A small helical binder has to persuade a protein surface to give up its water. On this site of a sulfhydryl oxidase from Phytophthora, that means covering helices that expose leucine, alanine, threonine and aromatic side chains, while leaving no buried polar group without a partner.

The target sequence: MGFFTRSMPDKEEKECPVNRETLGNATWALLHTMGLAYPDKPSPEYQAKARTFMETLALLYPCGYCAEDFQKEVAKNPPRVNSRTTFSLWLCEQHNLVSIKLDKPTFECTMANLEERWWTGKPGCQSEK

The starting binder, a minibinder of 63 residues with two helices: MKFDIKKYGYIDRILLEAYEFLEEVFKEQLKKEKDPKIRKMLKEFLEDLEEFVEEYLKRRRKR

All structures and effects on binding here are a model's best guesses, and none has been measured. Each design is made from the template, the best binder so far, and is compared with it. Mutations are always in the binder.

The first design makes the mutation Ile14→Tyr, which is predicted to be tolerated, with no real gain or loss. Isoleucine at this spot on the first helix only grazes the target's Ala29, while the tyrosine ring rests against it. There seems to be room for a larger group but little reward for it, and the template stays as it is.

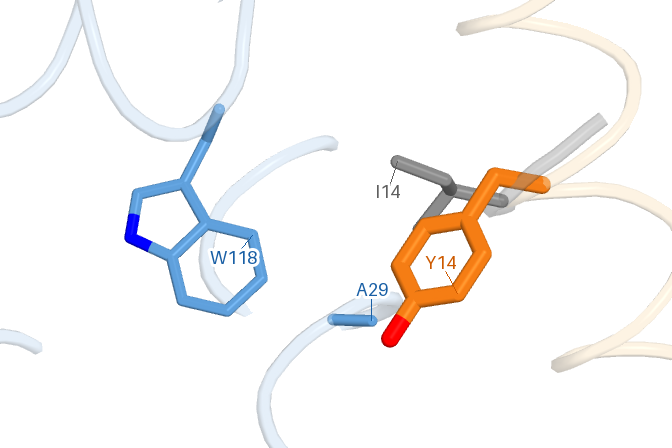
Ile14→Tyr beside target Ala29 and Trp118, with the old side chain in gray, the new one in orange and target residues in blue. The close-ups each come from a single predicted structure, whose polar contacts are dashed; the text goes by what most predictions agree on, which may be fewer bonds.

Gly9→Tyr, Gln29→Ile and Arg60→Phe together are predicted to be severely damaging. The model can no longer place the binder reliably. In the template, Gly9 sits in a loop with no lasting target contact, Gln29 hydrogen-bonds to the backbone of target Leu60 and touches Pro62, and Arg60 lies against target Trp119. Isoleucine cannot make that hydrogen bond, but any of the three mutations could be responsible.

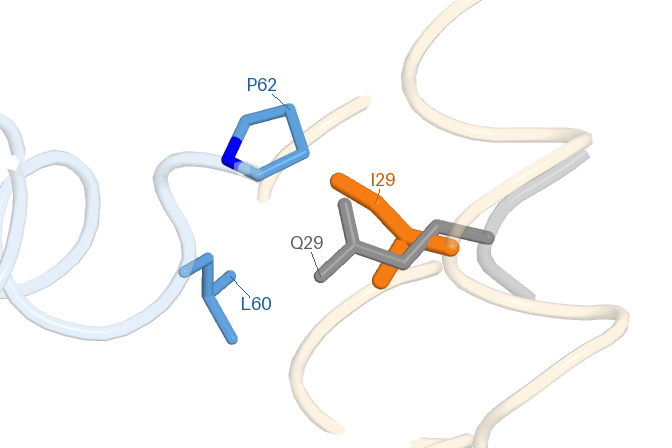
Gln29→Ile, laid onto the template's pose, with target Leu60 and Pro62.

Val25→Ile adds a single carbon and is predicted to be damaging. Valine, on the first helix, nestles among the target's Val18, Leu23 and Pro62. Isoleucine keeps Val18 and Pro62 but loses Leu23, suggesting that the larger side chain sits less comfortably in this space.

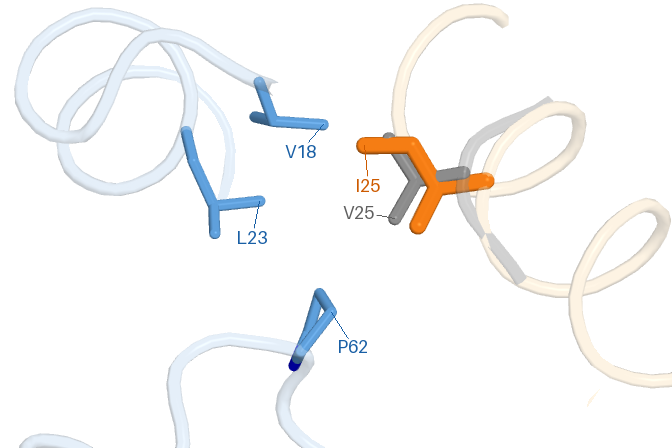
Val25→Ile with target Val18, Leu23 and Pro62.

For Ala18→Met, the prediction is heavy damage. Binder Ala18 meets the target's Ala26, and with methionine there is no dependable model of the complex. Two facing alanines let helices approach closely, so a long side chain probably props them apart.

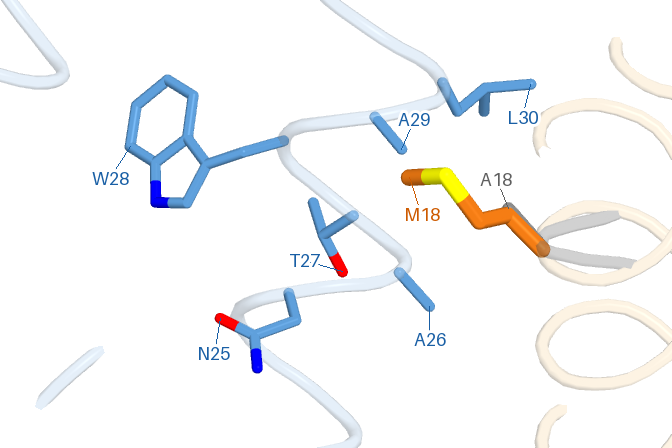
Ala18→Met, laid onto the template's pose, facing target Ala26 and its neighbors from Asn25 to Leu30.

Leu22→Glu is predicted to be tolerated, scarcely changing the design's standing. Leucine covers the target's Ala26, Thr27 and Leu30. Glutamate gives up Ala26, still lies against the other two, and hydrogen-bonds to Thr27, which may offset the cost of bringing a charge into a greasy patch. Elsewhere, binder Phe26 gains target Leu57 and binder Asp48 pairs with target Lys49, while binder Ile11 and Phe45 lose target Thr120 and Leu60, respectively. The template keeps its leucine.

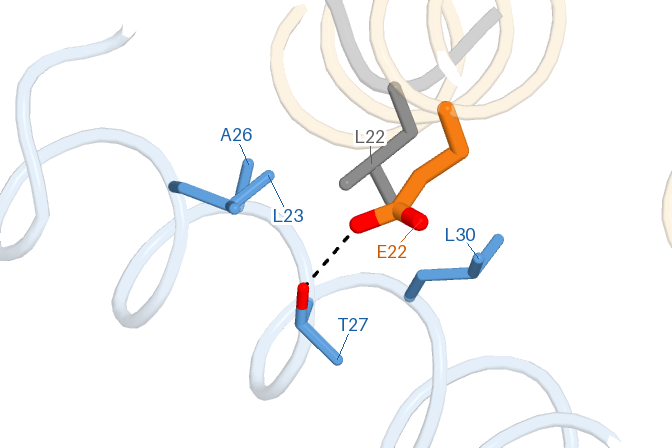
Leu22→Glu with target Leu23, Ala26, Thr27 and Leu30.

On the second helix, the combination of Asp48→Thr, Leu49→Arg and Phe52→Leu is predicted to be very damaging. The binder's position becomes uncertain. Its Asp48 and Leu49 had both touched target Phe53, and its Leu49 and Phe52 shared target Leu30, with the ring also covering Thr33 and Met34. Putting a charge into this cluster and shrinking its aromatic residue are both plausible costs, though this design cannot separate them.

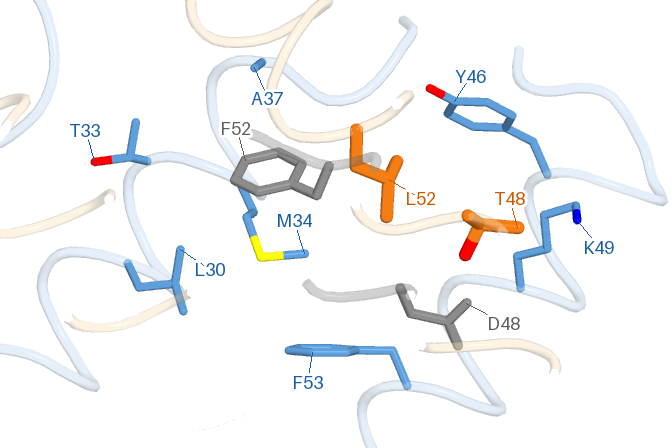
Phe52→Leu and Asp48→Thr near target Leu30, Thr33, Met34, Lys49 and Phe53.

Glu55→Met comes out neutral, a mutation predicted to be tolerated. Glutamate, further along the second helix, merely brushes target Tyr46, whereas methionine settles against both Tyr46 and Ala37. Binder Arg59 also gains contact with Ala37, and binder Asp48 forms a salt bridge with target Lys49. The extra contacts bring no clear benefit, so the mutation is not kept.

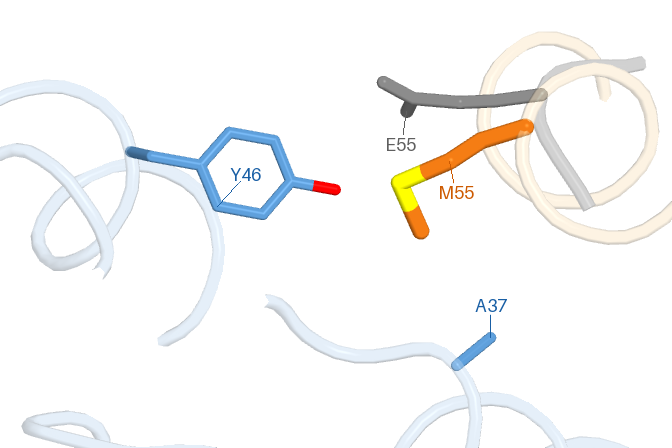
Glu55→Met with target Ala37 and Tyr46.

Arg59→Lys, near the binder's C-terminus, is predicted to be advantageous. Arginine hydrogen-bonds to the backbone of target Ala37 and leans on Pro39. Lysine preserves the charge and the hydrogen bond but lets go of Pro39, and binder Phe21 loses touch with target Ala26. These contacts do not explain the gain. The design becomes the template.

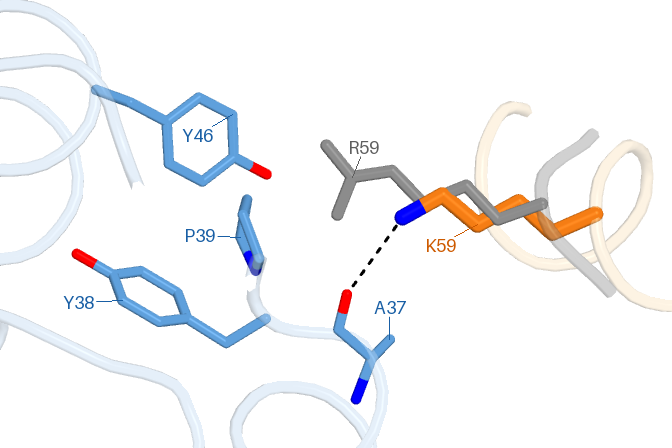
Arg59→Lys with target Ala37, Tyr38, Pro39 and Tyr46.

With Leu42→Ile, the predicted effect is damaging. Both isomers touch the target's Leu60 from the second helix, so the contacts offer no explanation. Isoleucine branches closer to the backbone and is somewhat less at home in a helix, which may matter here.

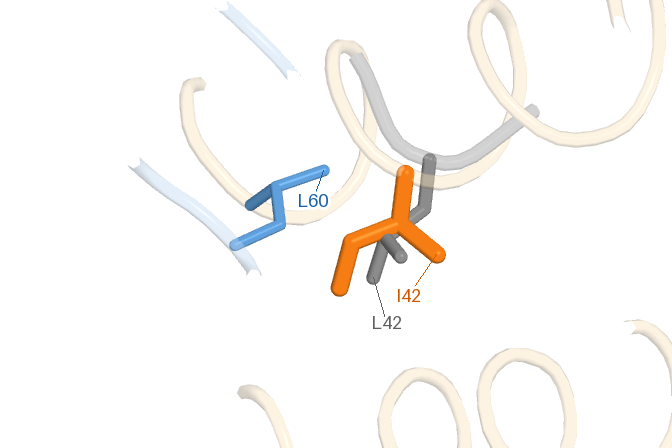
Leu42→Ile against target Leu60.

A design carrying Leu22→Ala, Gln29→Leu and Tyr56→Arg is predicted to suffer severe damage. No trustworthy binding arrangement emerges. Alanine offers little to cover target Ala26, Thr27 and Leu30, leucine cannot repeat glutamine's hydrogen bond to the target's Leu60 backbone, and arginine replaces a ring that rested on target Thr33 and Trp119. The blame cannot be assigned to any one of them.

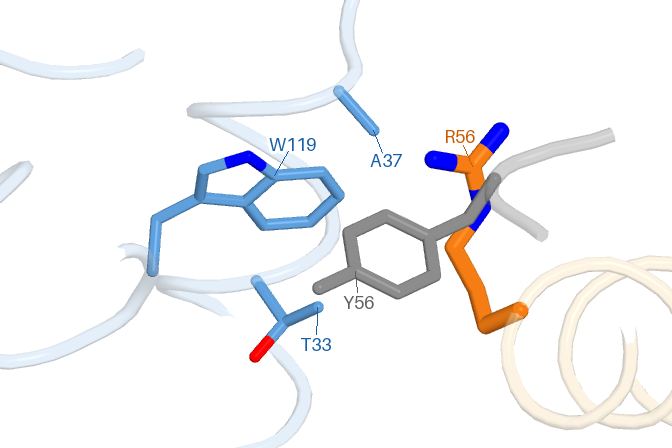
Tyr56→Arg with target Thr33, Ala37 and Trp119.

Phe52→Arg on its own is predicted to be highly damaging. In the current template, the ring lies across target Leu30, Thr33, Met34 and Ala37, and with arginine the model finds no convincing fit. This mostly nonpolar surface has no acidic side chain to compensate a buried positive charge, a likely reason for the loss.

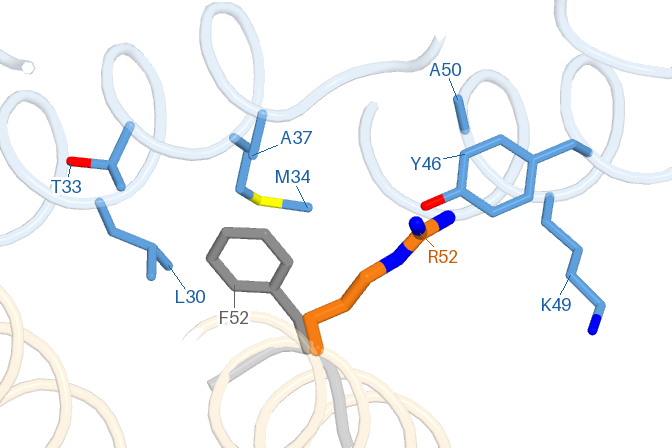
Phe52→Arg, laid onto the template's pose, among target residues including Leu30, Thr33, Met34 and Ala37.

Severe damage is also predicted for Phe26→Leu. The phenylalanine reaches from the first helix to target Leu60 and Pro62, and the leucine version cannot be placed with confidence. Since both side chains are hydrophobic, the ring's reach and flat face are probably what count. Aromatic rings often sit well against proline.

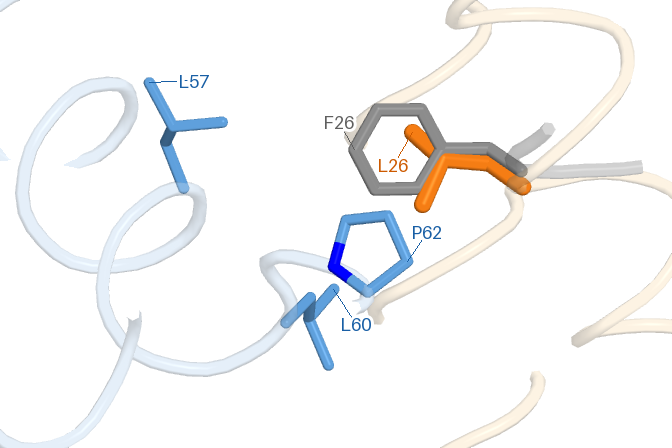
Phe26→Leu with target Leu57, Leu60 and Pro62.

Phe45→His is predicted to be strongly damaging. Phenylalanine on the second helix is surrounded by target Phe53, Thr56, Leu57 and Leu60, while histidine leaves the complex unresolved. It is still a ring, but a smaller one, with nitrogens that would presumably lose their water and find few partners in return.

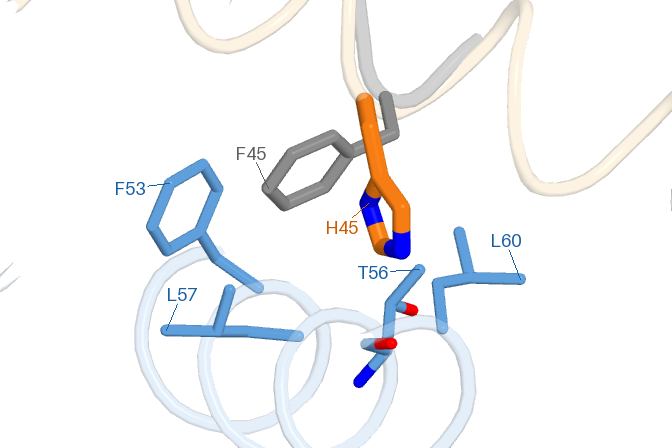
Phe45→His, laid onto the template's pose, with target Phe53, Thr56, Leu57 and Leu60.

Glu55→Tyr is predicted to be highly advantageous. Glutamate has no persistent target contact in this template. Tyrosine lies against target Ala37 and hydrogen-bonds to its backbone, while binder Lys59 gives up its own bond there and packs against Ala37 instead. Binder Phe21 also regains target Ala26. Methionine reached Ala37 without benefit, so the advantage may come from pairing a rigid ring with a hydroxyl, although methionine was tried on the earlier template. Tyr55 is carried forward.

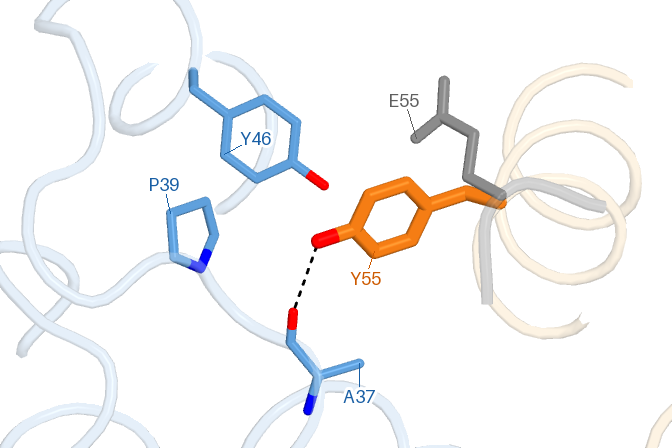
Glu55→Tyr with target Ala37, Pro39 and Tyr46.

Together, Met1→Lys, Glu47→Lys and Leu49→Met are predicted to be advantageous. Positions 1 and 47 make no sustained target contact before or after. Binder Leu49 touches only target Leu30 in this template, and the longer, more flexible methionine reaches Phe53 as well, while binder Phe21 loses target Val18. Better filling at position 49 is a reasonable guess, but the lysines also make the binder more positive and may contribute. All three enter the template.

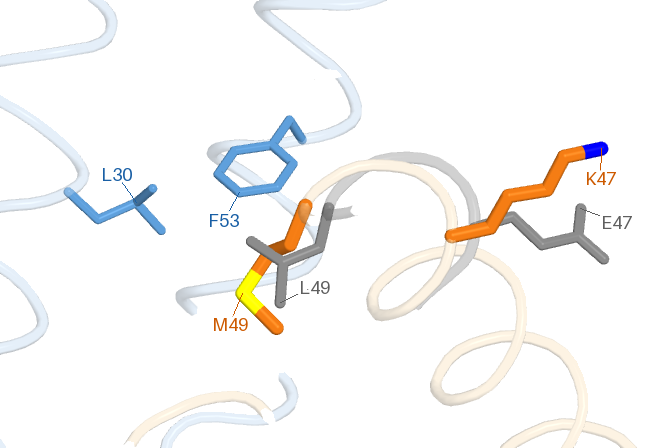
Leu49→Met and Glu47→Lys, shown with target Leu30 and Phe53.

The set Ile14→Phe, Glu24→Ala and Arg60→Phe is predicted to be severely damaging. Position 14 trades faint contact with target Ala29 and Trp118 for faint contact with target Phe4, and position 24 stays clear of the target. Phe60 still touches target Trp119 but lacks the hydrogen bond that arginine makes to its backbone in this template. Binder Ile11 also loses target Thr120 and Gly121, and binder Tyr55 loses its bond to target Ala37. Both designs containing Arg60→Phe fare badly, but neither isolates it.

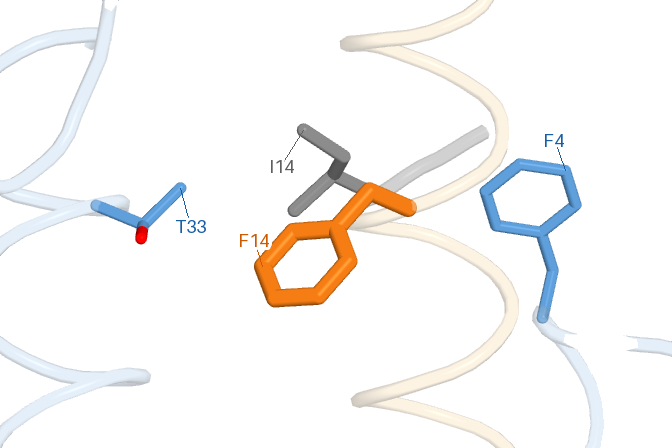
Ile14→Phe, with the old binder laid onto the new pose, shown with target Phe4 and Thr33.

Leu22→Lys is predicted to be very damaging. Leucine's contacts with target Ala26, Thr27 and Leu30 give way to a complex the model cannot settle. Charge alone is an unlikely explanation, because glutamate was tolerated here in an earlier template. Glutamate found a hydrogen bond with Thr27, and the longer, positive lysine may have no comparable way to fit.

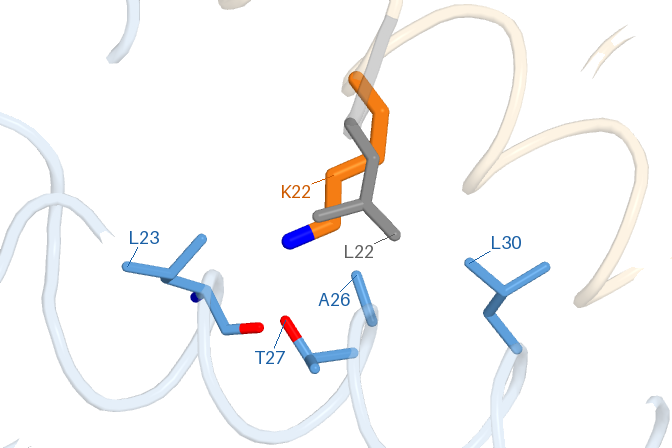
Leu22→Lys, laid onto the template's pose, with target Leu23, Ala26, Thr27 and Leu30.

The best design overall carries Met1→Lys, Glu47→Lys, Leu49→Met, Glu55→Tyr and Arg59→Lys. It is predicted to be a large improvement on the start, and its interface is modelled with confidence.

Its sequence: KKFDIKKYGYIDRILLEAYEFLEEVFKEQLKKEKDPKIRKMLKEFLKDMEEFVEYYLKKRRKR

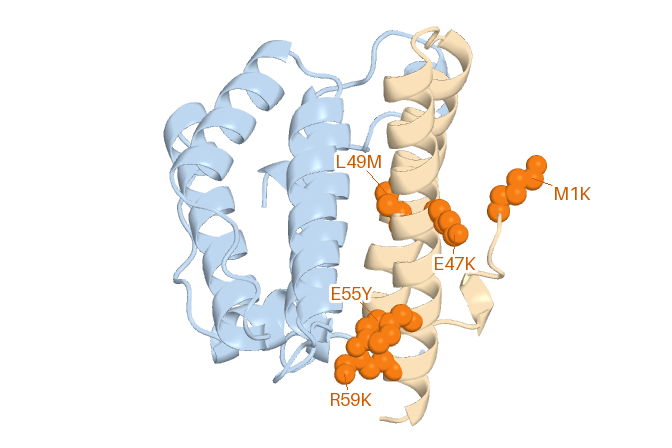
The final complex, with the target in pale blue, the binder in pale orange and the side chains that differ from the start as orange spheres.

For this target, the predictions favor a closely fitted hydrophobic center. Binder Phe26 covers target Leu60 and Pro62, Phe45 sits among target Phe53, Thr56, Leu57 and Leu60, and Phe52 spans target Leu30, Thr33, Met34 and Ala37. Around these rings, the favored choices are a small alanine at binder position 18, valine at 25 and leucine at 42. Position 22 takes leucine or glutamate, and methionine at 49 belongs to a beneficial combination.

Toward the edges, the predictions favor side chains that can reach the target's backbone. Tyr55, which bonds to target Ala37, gives the largest predicted gain, and lysine is preferred to arginine at nearby position 59. Binder Gln29 and Arg60 bond to the backbone of target Leu60 and Trp119, and binder Tyr56 rests on Trp119. All three seem worth keeping, though they were only changed alongside other residues.

The models argue against smaller or more polar replacements for the central phenylalanines, extra bulk at 18 or 25, isoleucine at 42, and positive charge at 22 or 52. Simply adding hydrophobic contact at 14 or 55 brings no predicted reward.